# Reading the interface between a minibinder and a bAvd-like domain

A tyrosine stands out in this binding site, on a bAvd-like domain-containing protein from the Terrabacteria group: both helices of an 85-residue minibinder gather around its ring. All structures and binding effects described here are computed, and none has been measured.

Target sequence: MKELSVIQKTYDCIKWYVPIIERLPKIHKFSLGDRIINQLYDLLEGLIKAKYAKNKLPQLESLNTELDILRYQTRMLLDFNKISVERYEYAIKLLDEIGIELGGWIKKQREREN

Starting binder sequence: SEPEREYRRLDRRADEVLAEIHRLFREAEEAQEALEHGHGHHRHELARRIAELERALDAAAGELRRLLIEAHEAEREIVREAEQQ

Co-folded model of the target and the binder:
Amino acid sequence: MKELSVIQKTYDCIKWYVPIIERLPKIHKFSLGDRIINQLYDLLEGLIKAKYAKNKLPQLESLNTELDILRYQTRMLLDFNKISVERYEYAIKLLDEIGIELGGWIKKQREREN
Amino acid sequence: SEPEREYRRLDRRADEVLAEIHRLFREAEEAQEALEHGHGHHRHELARRIAELERALDAAAGELRRLLIEAHEAEREIVREAEQQ
Repeated sequence: MKELSVIQKTYDCIKWYVPIIERLPKIHKFSLGDRIINQLYDLLEGLIKAKYAKNKLPQLESLNTELDILRYQTRMLLDFNKISVERYEYAIKLLDEIGIELGGWIKKQREREN
Repeated sequence: SEPEREYRRLDRRADEVLAEIHRLFREAEEAQEALEHGHGHHRHELARRIAELERALDAAAGELRRLLIEAHEAEREIVREAEQQ
């Protein structure tokens, strides 16, 4: 069930990000770091709620936007030299895997509504 | 340490809530499929079951978010104590 896979991947992604964020210098931790973590919480909660959302497609499509925001925020960590290139590449891999599963859910939902 | 023990407790609880979410998703999907393919005399029972499952999913999603926030606070305390040595 792809919906469960994307929720699991997002949960595991949060557990990967938190220790990295909490070890940032304080100037970034309580600004960019908090924004990233809250964005991840919003993504996870939104994915769960999409199962019973009244308008599923708009909800699922807005989650793609939230994922793009996470990609940009993660790139800012690289650009500020706060994570290595290796960590950046791994983070993007995690976000892309979530994006693939979300895209599959959106495609399935469009077919169901046609 | 106390923050490390708190983190482990919250992490285990979050894992349990996520497992419950997996179960609720499967049950909701089964009930939805039964509604779409049912013969009709079970429709009200299935609709009530789906509503119950949706309320349970909403509650579990909120609980999971609370646990993740609390685990994040525990991780922050672990880091703070390590910085004070």

That tyrosine is target Tyr11. Each mutant below is built on the baseline, the best design so far, and compared with it. The starting binder is the first baseline.

## The middle of the site and its flanks

Problem 1. Binder Ala61, in helix 2, rests against target Ile48. What does A61V do to predicted binding?

Solution. Predicted binding is greatly reduced, and the mutant has no reliable placement on the target, so the baseline stays. Valine is bulkier than alanine and less suited to a helix, which may burden this particular baseline, but no contacts are available to confirm a cause.

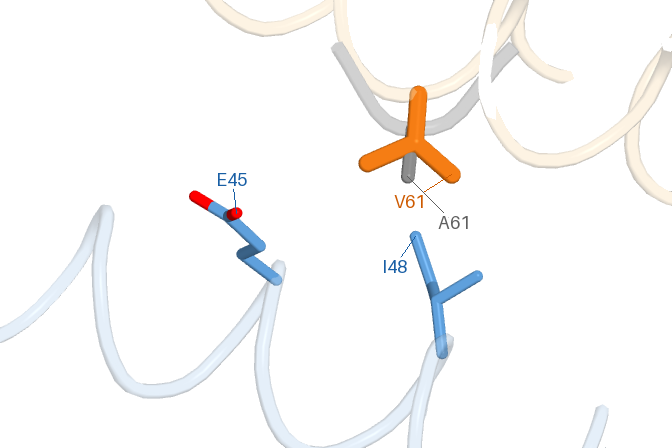
A61V beside target Glu45 and Ile48, with the old side chain in gray, the new one in orange and target residues in blue. Each close-up shows one of several predicted models, with close polar atoms joined by dashes; only those that persist from model to model count as bonds in the text.

Problem 2. Binder His72, further along helix 2, touches target Val18, Glu22 and Ile37 and hydrogen bonds to Glu22. How does H72Q fare?

Solution. Predicted affinity is much lower, the binding mode becomes uncertain, and the substitution is set aside. Glutamine can also form hydrogen bonds, so that ability alone appears insufficient to replace histidine among these neighbors.

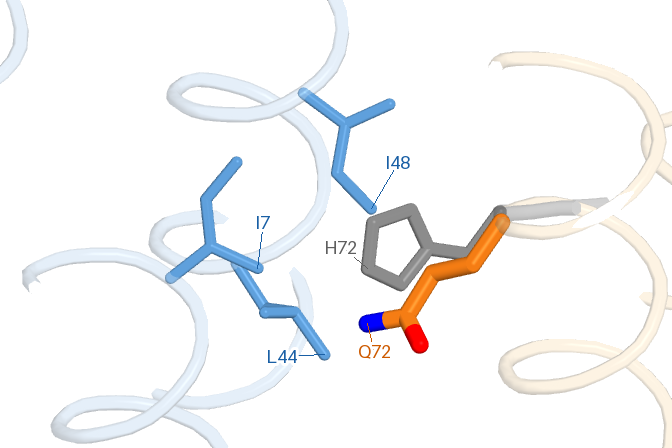
H72Q, shown with target Ile7, Leu44 and Ile48.

Problem 3. Binder Phe25, in helix 1, lies among target Glu3, Leu4, Ile7, Ile48 and Lys51, while binder His72 bonds to target Glu22. What follows from F25L/H72N?

Solution. The pair is expected to reduce affinity sharply and is dropped. No dependable complex emerges. Both new side chains are smaller, and asparagine may be too short to reach Glu22, though this mutant cannot separate the two effects.

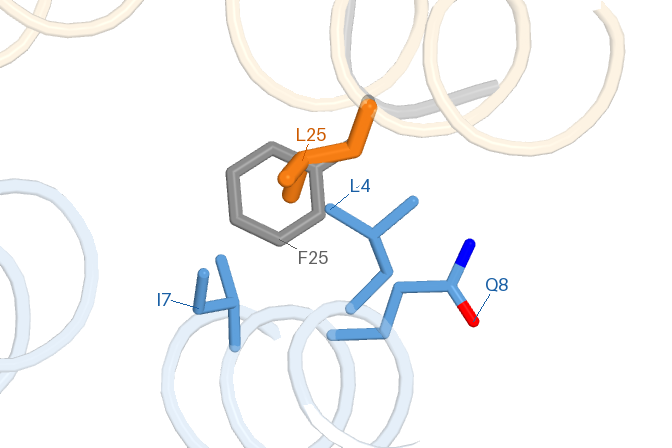
F25L, shown with target Leu4, Ile7 and Gln8.

Problem 4. Binder Ala14, in helix 1, touches target Tyr11, and binder Val79, late in helix 2, touches target Arg23. What is the effect of A14Y/V79Y?

Solution. Predicted binding is strongly reduced, leaving the baseline in place and the mutant without a clear docking position. A large ring at position 14 could crowd Tyr11, but the tyrosine at 79 could equally be responsible.

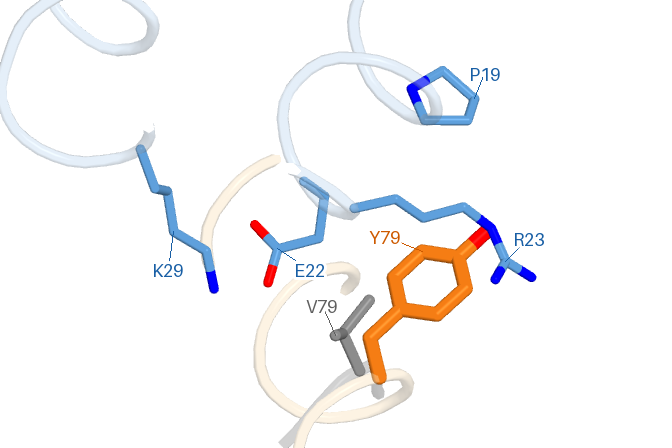
V79Y with target Pro19, Glu22, Arg23 and Lys29.

Problem 5. Binder Glu29, in helix 1, contacts target Met1 and forms salt bridges with Lys51 and Arg112. Binder Ala61 meets target Ile48. How does E29R/A61L compare?

Solution. This mutant has far lower predicted affinity and is discarded. Its placement is unreliable. Arginine would bring positive charge toward two positive target residues, a plausible penalty, although the added bulk of leucine may also matter.

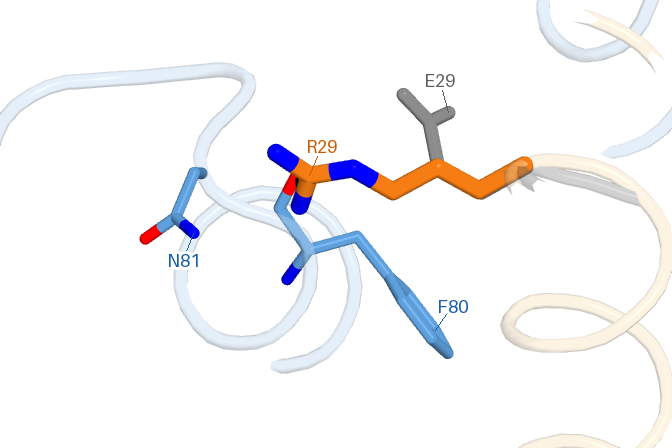
E29R, shown with target Phe80 and Asn81.

## Around the target's tyrosines

Problem 6. In helix 2, binder Asp58 lies against target Tyr52 and hydrogen bonds to it. Binder Leu68 contacts target Tyr11 and Tyr41, with a backbone hydrogen bond to the latter. What does D58Y/L68I do?

Solution. It greatly reduces predicted binding and is not kept. The binder docks differently: its Tyr58 meets target Ser31 and Arg35, with a backbone hydrogen bond to Arg35, and its Ile68 meets target Ile69 and Tyr72. Losing the aspartate's bond or changing the leucine's branching may spoil the original fit.

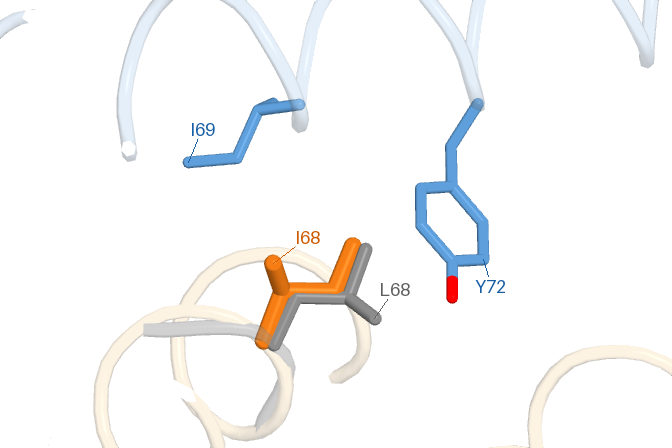
L68I, shown with target Ile69 and Tyr72.

Problem 7. In helix 1, binder Asp15 makes side-chain and backbone hydrogen bonds with target Tyr11 and a salt bridge with Lys15. Binder Leu18 leans on the same tyrosine. What happens with D15N/L18Y?

Solution. Predicted affinity is much lower, so the baseline holds. In a changed binding mode, binder Asn15 has no lasting partner, while binder Tyr18 touches target Met76 and hydrogen bonds to Asp79. Removing a charge and adding bulk together probably disrupts the arrangement around Tyr11.

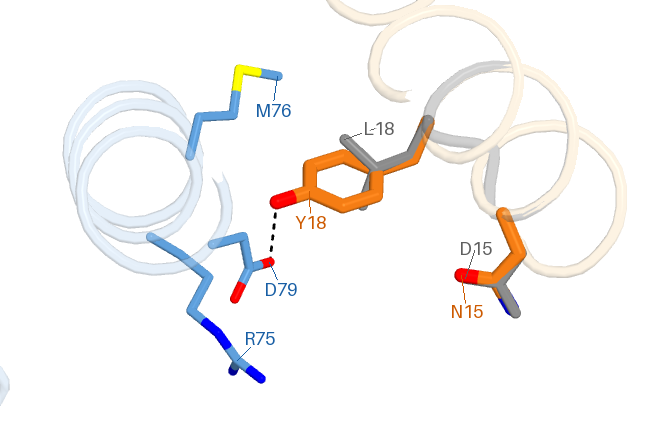
D15N/L18Y, shown with target Arg75, Met76 and Asp79.

Problem 8. Binder Asp15 engages target Tyr11 and Lys15, whereas binder Gln32, also in helix 1, has no consistent target contact. What is expected of D15R/Q32W?

Solution. Predicted binding is reduced, and neither substitution is retained. Binder Arg15 rests on Tyr11 without the former hydrogen bonds and puts positive charge near Lys15, while binder Asp11 gains a hydrogen bond to Tyr11. Binder Trp32 finds no steady partner, so the charge reversal is the likelier cause, though it is not tested alone.

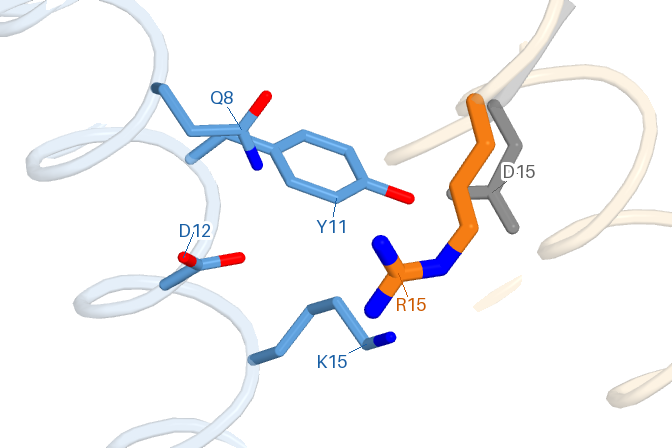
D15R with target Gln8, Tyr11, Asp12 and Lys15.

## Helix 1 and the end of helix 2

Problem 9. Binder His22, in helix 1, touches target Leu4 and hydrogen bonds to Gln8. Binder Val79 sits against target Arg23. How does H22V/V79W fare?

Solution. The mutant is rejected, with far lower predicted affinity and no well-defined complex. Valine's side chain cannot hydrogen bond, and tryptophan may be too large beside Arg23; either could contribute.

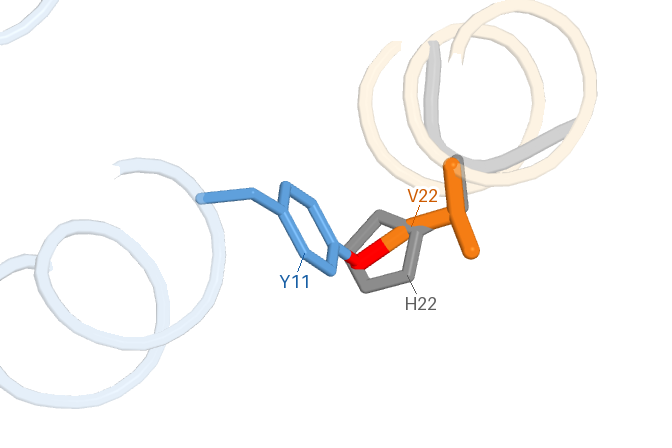
H22V, shown with target Tyr11.

Problem 10. Binder Ile21, in helix 1, makes a hydrophobic contact with target Ile48. What does I21F change?

Solution. This single substitution is expected to reduce affinity greatly, and isoleucine stays. The binder moves, placing its Phe21 against target Met76 and Phe80. Since both side chains are hydrophobic, shape is the probable issue: a rigid ring may not fit beside Ile48.

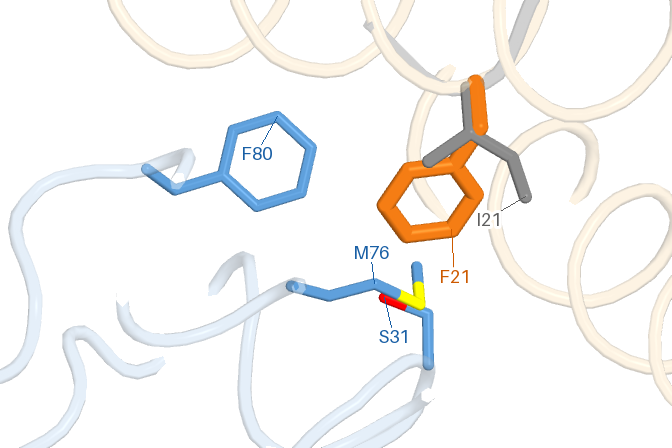
I21F, shown with target Ser31, Met76 and Phe80.

Problem 11. Binder Asp11, early in helix 1, forms a salt bridge with target Lys15. What is the effect of D11N?

Solution. Predicted binding is improved, and D11N enters the baseline. Binder Asn11 only grazes target Tyr11 and Lys15, so the contacts do not explain the gain. Possibly binder Asp15, one turn away, already satisfies Lys15, and a neutral neighbor eases repulsion along the helix.

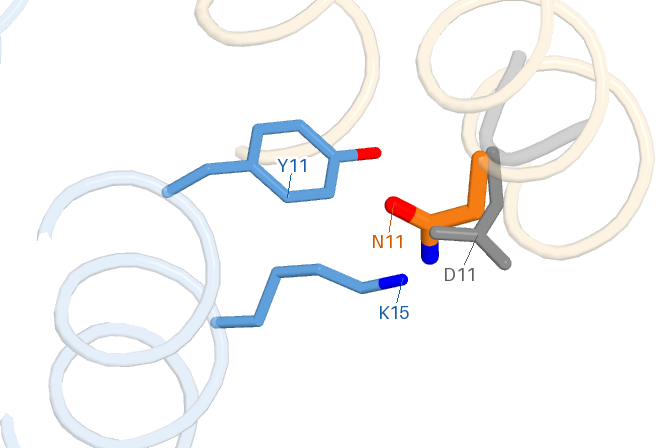
D11N with target Tyr11 and Lys15.

Problem 12. The baseline now carries Asn11, and its Val79 still contacts target Arg23. What does V79E do?

Solution. Predicted affinity falls steeply, so valine remains. Glutamate might seem a natural partner for arginine, yet the mutant cannot be placed with confidence. Valine's compact, nonpolar surface may be worth more here than an exposed charge pair.

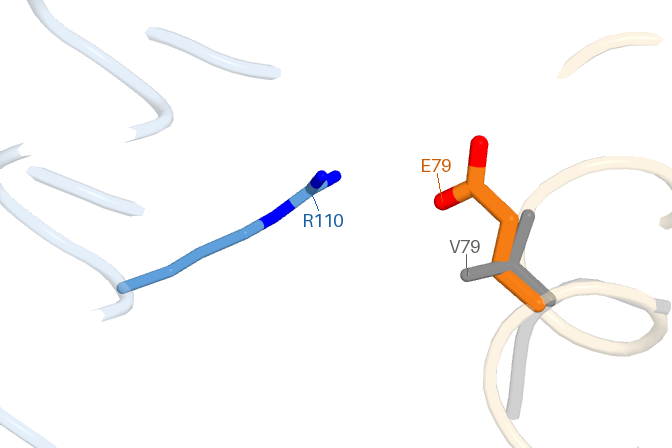
V79E, shown with target Arg110.

## The acidic patches and their neighbors

Problem 13. Binder Leu18 lies on target Tyr11, and binder His72 contacts target Val18, Glu22 and Ile37. How does L18T/H72N compare with the baseline?

Solution. Predicted binding is severely reduced, no trustworthy arrangement appears, and the pair is dropped. Threonine offers Tyr11 less hydrophobic surface and favors helices less than leucine does. H72N has now appeared in two unfavorable pairs, which casts suspicion on it without isolating its effect.

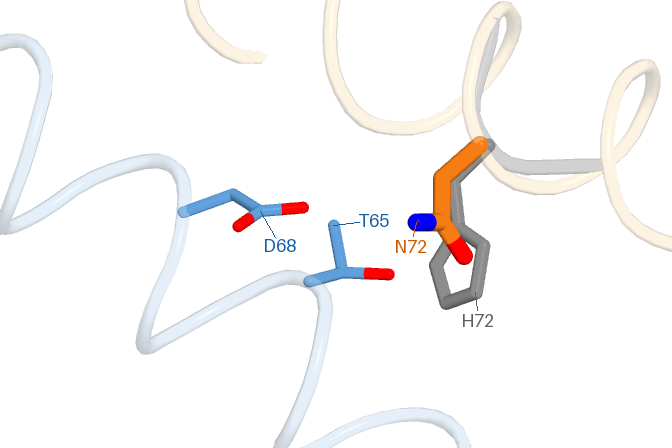
H72N, shown with target Thr65 and Asp68.

Problem 14. In helix 2, binder Glu54 touches target Tyr52, while binder Arg65 lies along target Tyr41 and forms salt bridges with Asp42 and Glu45. What follows from E54L/R65M?

Solution. The baseline stands, because predicted affinity is far lower. The mutant's position on the target is uncertain. Methionine could cover a tyrosine ring but cannot pair with two carboxylates, a likely cost, while the share due to E54L is unknown.

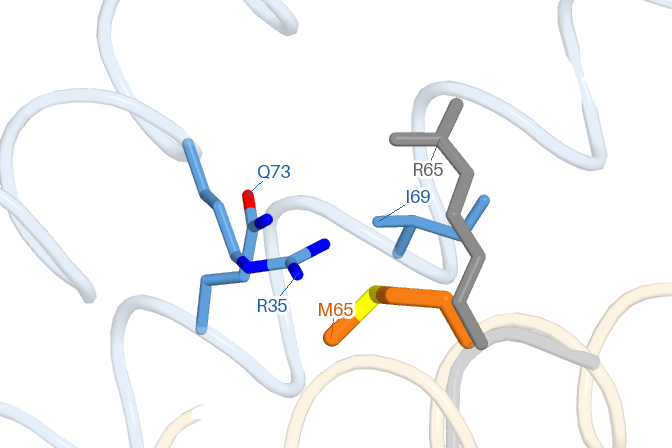
R65M, shown with target Arg35, Ile69 and Gln73.

Problem 15. Binder His72 bonds to target Glu22 and touches Val18 and Ile37. One turn on, binder Glu75 contacts target Val18, Pro19 and Glu22 and forms a salt bridge with Arg23. What does H72Q/E75Y do?

Solution. The pair is expected to enhance affinity and joins D11N in the baseline. Binder Gln72 gives up Ile37, keeps Val18 and the bond to Glu22, and adds a hydrogen bond to target Tyr41. Binder Tyr75 covers Val18, Pro19 and Glu22 and hydrogen bonds to Arg23. Elsewhere, binder Leu57 gains contact with target Lys51.

A ring plausibly suits the valine and proline surface, and it removes a negative charge beside Glu22. However, E75Y is never tested alone, and H72Q alone is strongly unfavorable in the starting binder, so the credit belongs to the combination on this baseline.

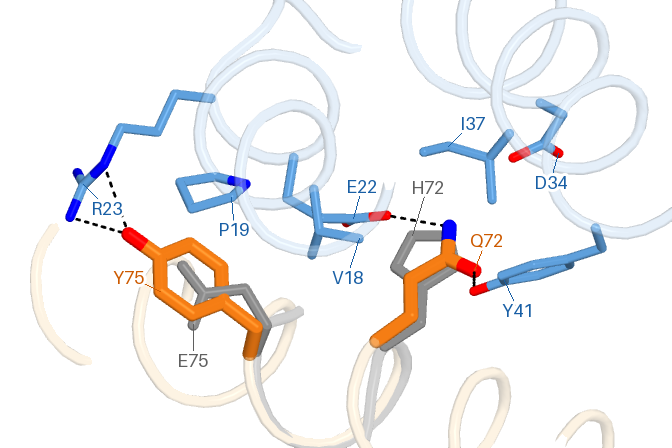
H72Q/E75Y with target Val18, Pro19, Glu22, Arg23, Asp34, Ile37 and Tyr41.

## The surface around target Ile48

Problem 16. In the D11N/H72Q/E75Y baseline, binder Ala61 still rests on target Ile48. What does A61V do in this setting?

Solution. Predicted binding is essentially unchanged, and alanine is kept. Binder Val61 touches target Glu45 as well as Ile48, but binder His22 and Phe25 lose target Leu4, and Phe25 also loses Glu3. These changes may offset each other. The contrast with the first mutant suggests that this baseline better absorbs a small disturbance.

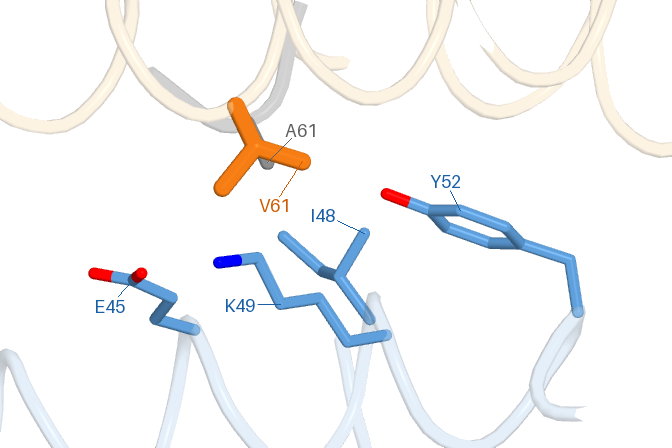
A61V with target Glu45, Ile48, Lys49 and Tyr52.

Problem 17. Binder Phe25 now contacts target Glu3, Leu4, Ile7, Ile48, Lys51 and Trp105. What is the effect of F25L alone?

Solution. Predicted affinity stays about the same, and the baseline keeps phenylalanine. Binder Leu25 retains only Lys51. Binder His22 and Arg26 lose target Leu4, and binder Glu29 loses target Met1, while His22 gains a hydrogen bond to target Ser5. So much lost packing does not readily explain an even result; this corner may contribute less than its contacts suggest.

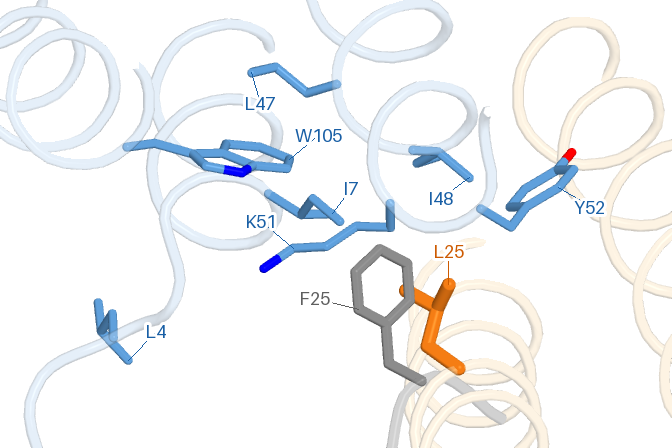
F25L with target Leu4, Ile7, Leu47, Ile48, Lys51, Tyr52 and Trp105.

## The whole interface

The best design is D11N/H72Q/E75Y, with a confidently modelled interface and much higher predicted affinity than the starting binder.

Final binder sequence: SEPEREYRRLNRRADEVLAEIHRLFREAEEAQEALEHGHGHHRHELARRIAELERALDAAAGELRRLLIEAQEAYREIVREAEQQ

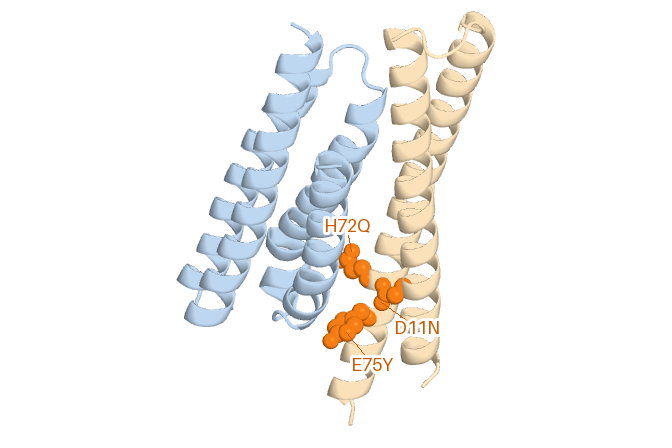
The final complex, with the target in pale blue, the binder in pale orange and side chains that differ from the start as orange spheres.

The predictions favor a center of small or aliphatic side chains: binder Ala14, Leu18, Leu64 and Leu68 around target Tyr11, and binder Ile21 and Ala61 on target Ile48. Complementary charges surround it, with binder Asp15 facing target Lys15, binder Glu29 facing target Lys51 and Arg112, and binder Arg65 facing target Asp42 and Glu45. Most of these preferences rest on modelled contacts or paired substitutions and are therefore tentative.

Toward the edge, the predictions favor neutral asparagine at binder position 11, glutamine at 72 together with tyrosine at 75, and valine at 79. The final design tolerates either leucine at 25 or valine at 61, without predicted gain. The predictions argue against phenylalanine at 21, glutamate at 79 and, less directly, asparagine at 72 or a positive charge facing the target's lysines.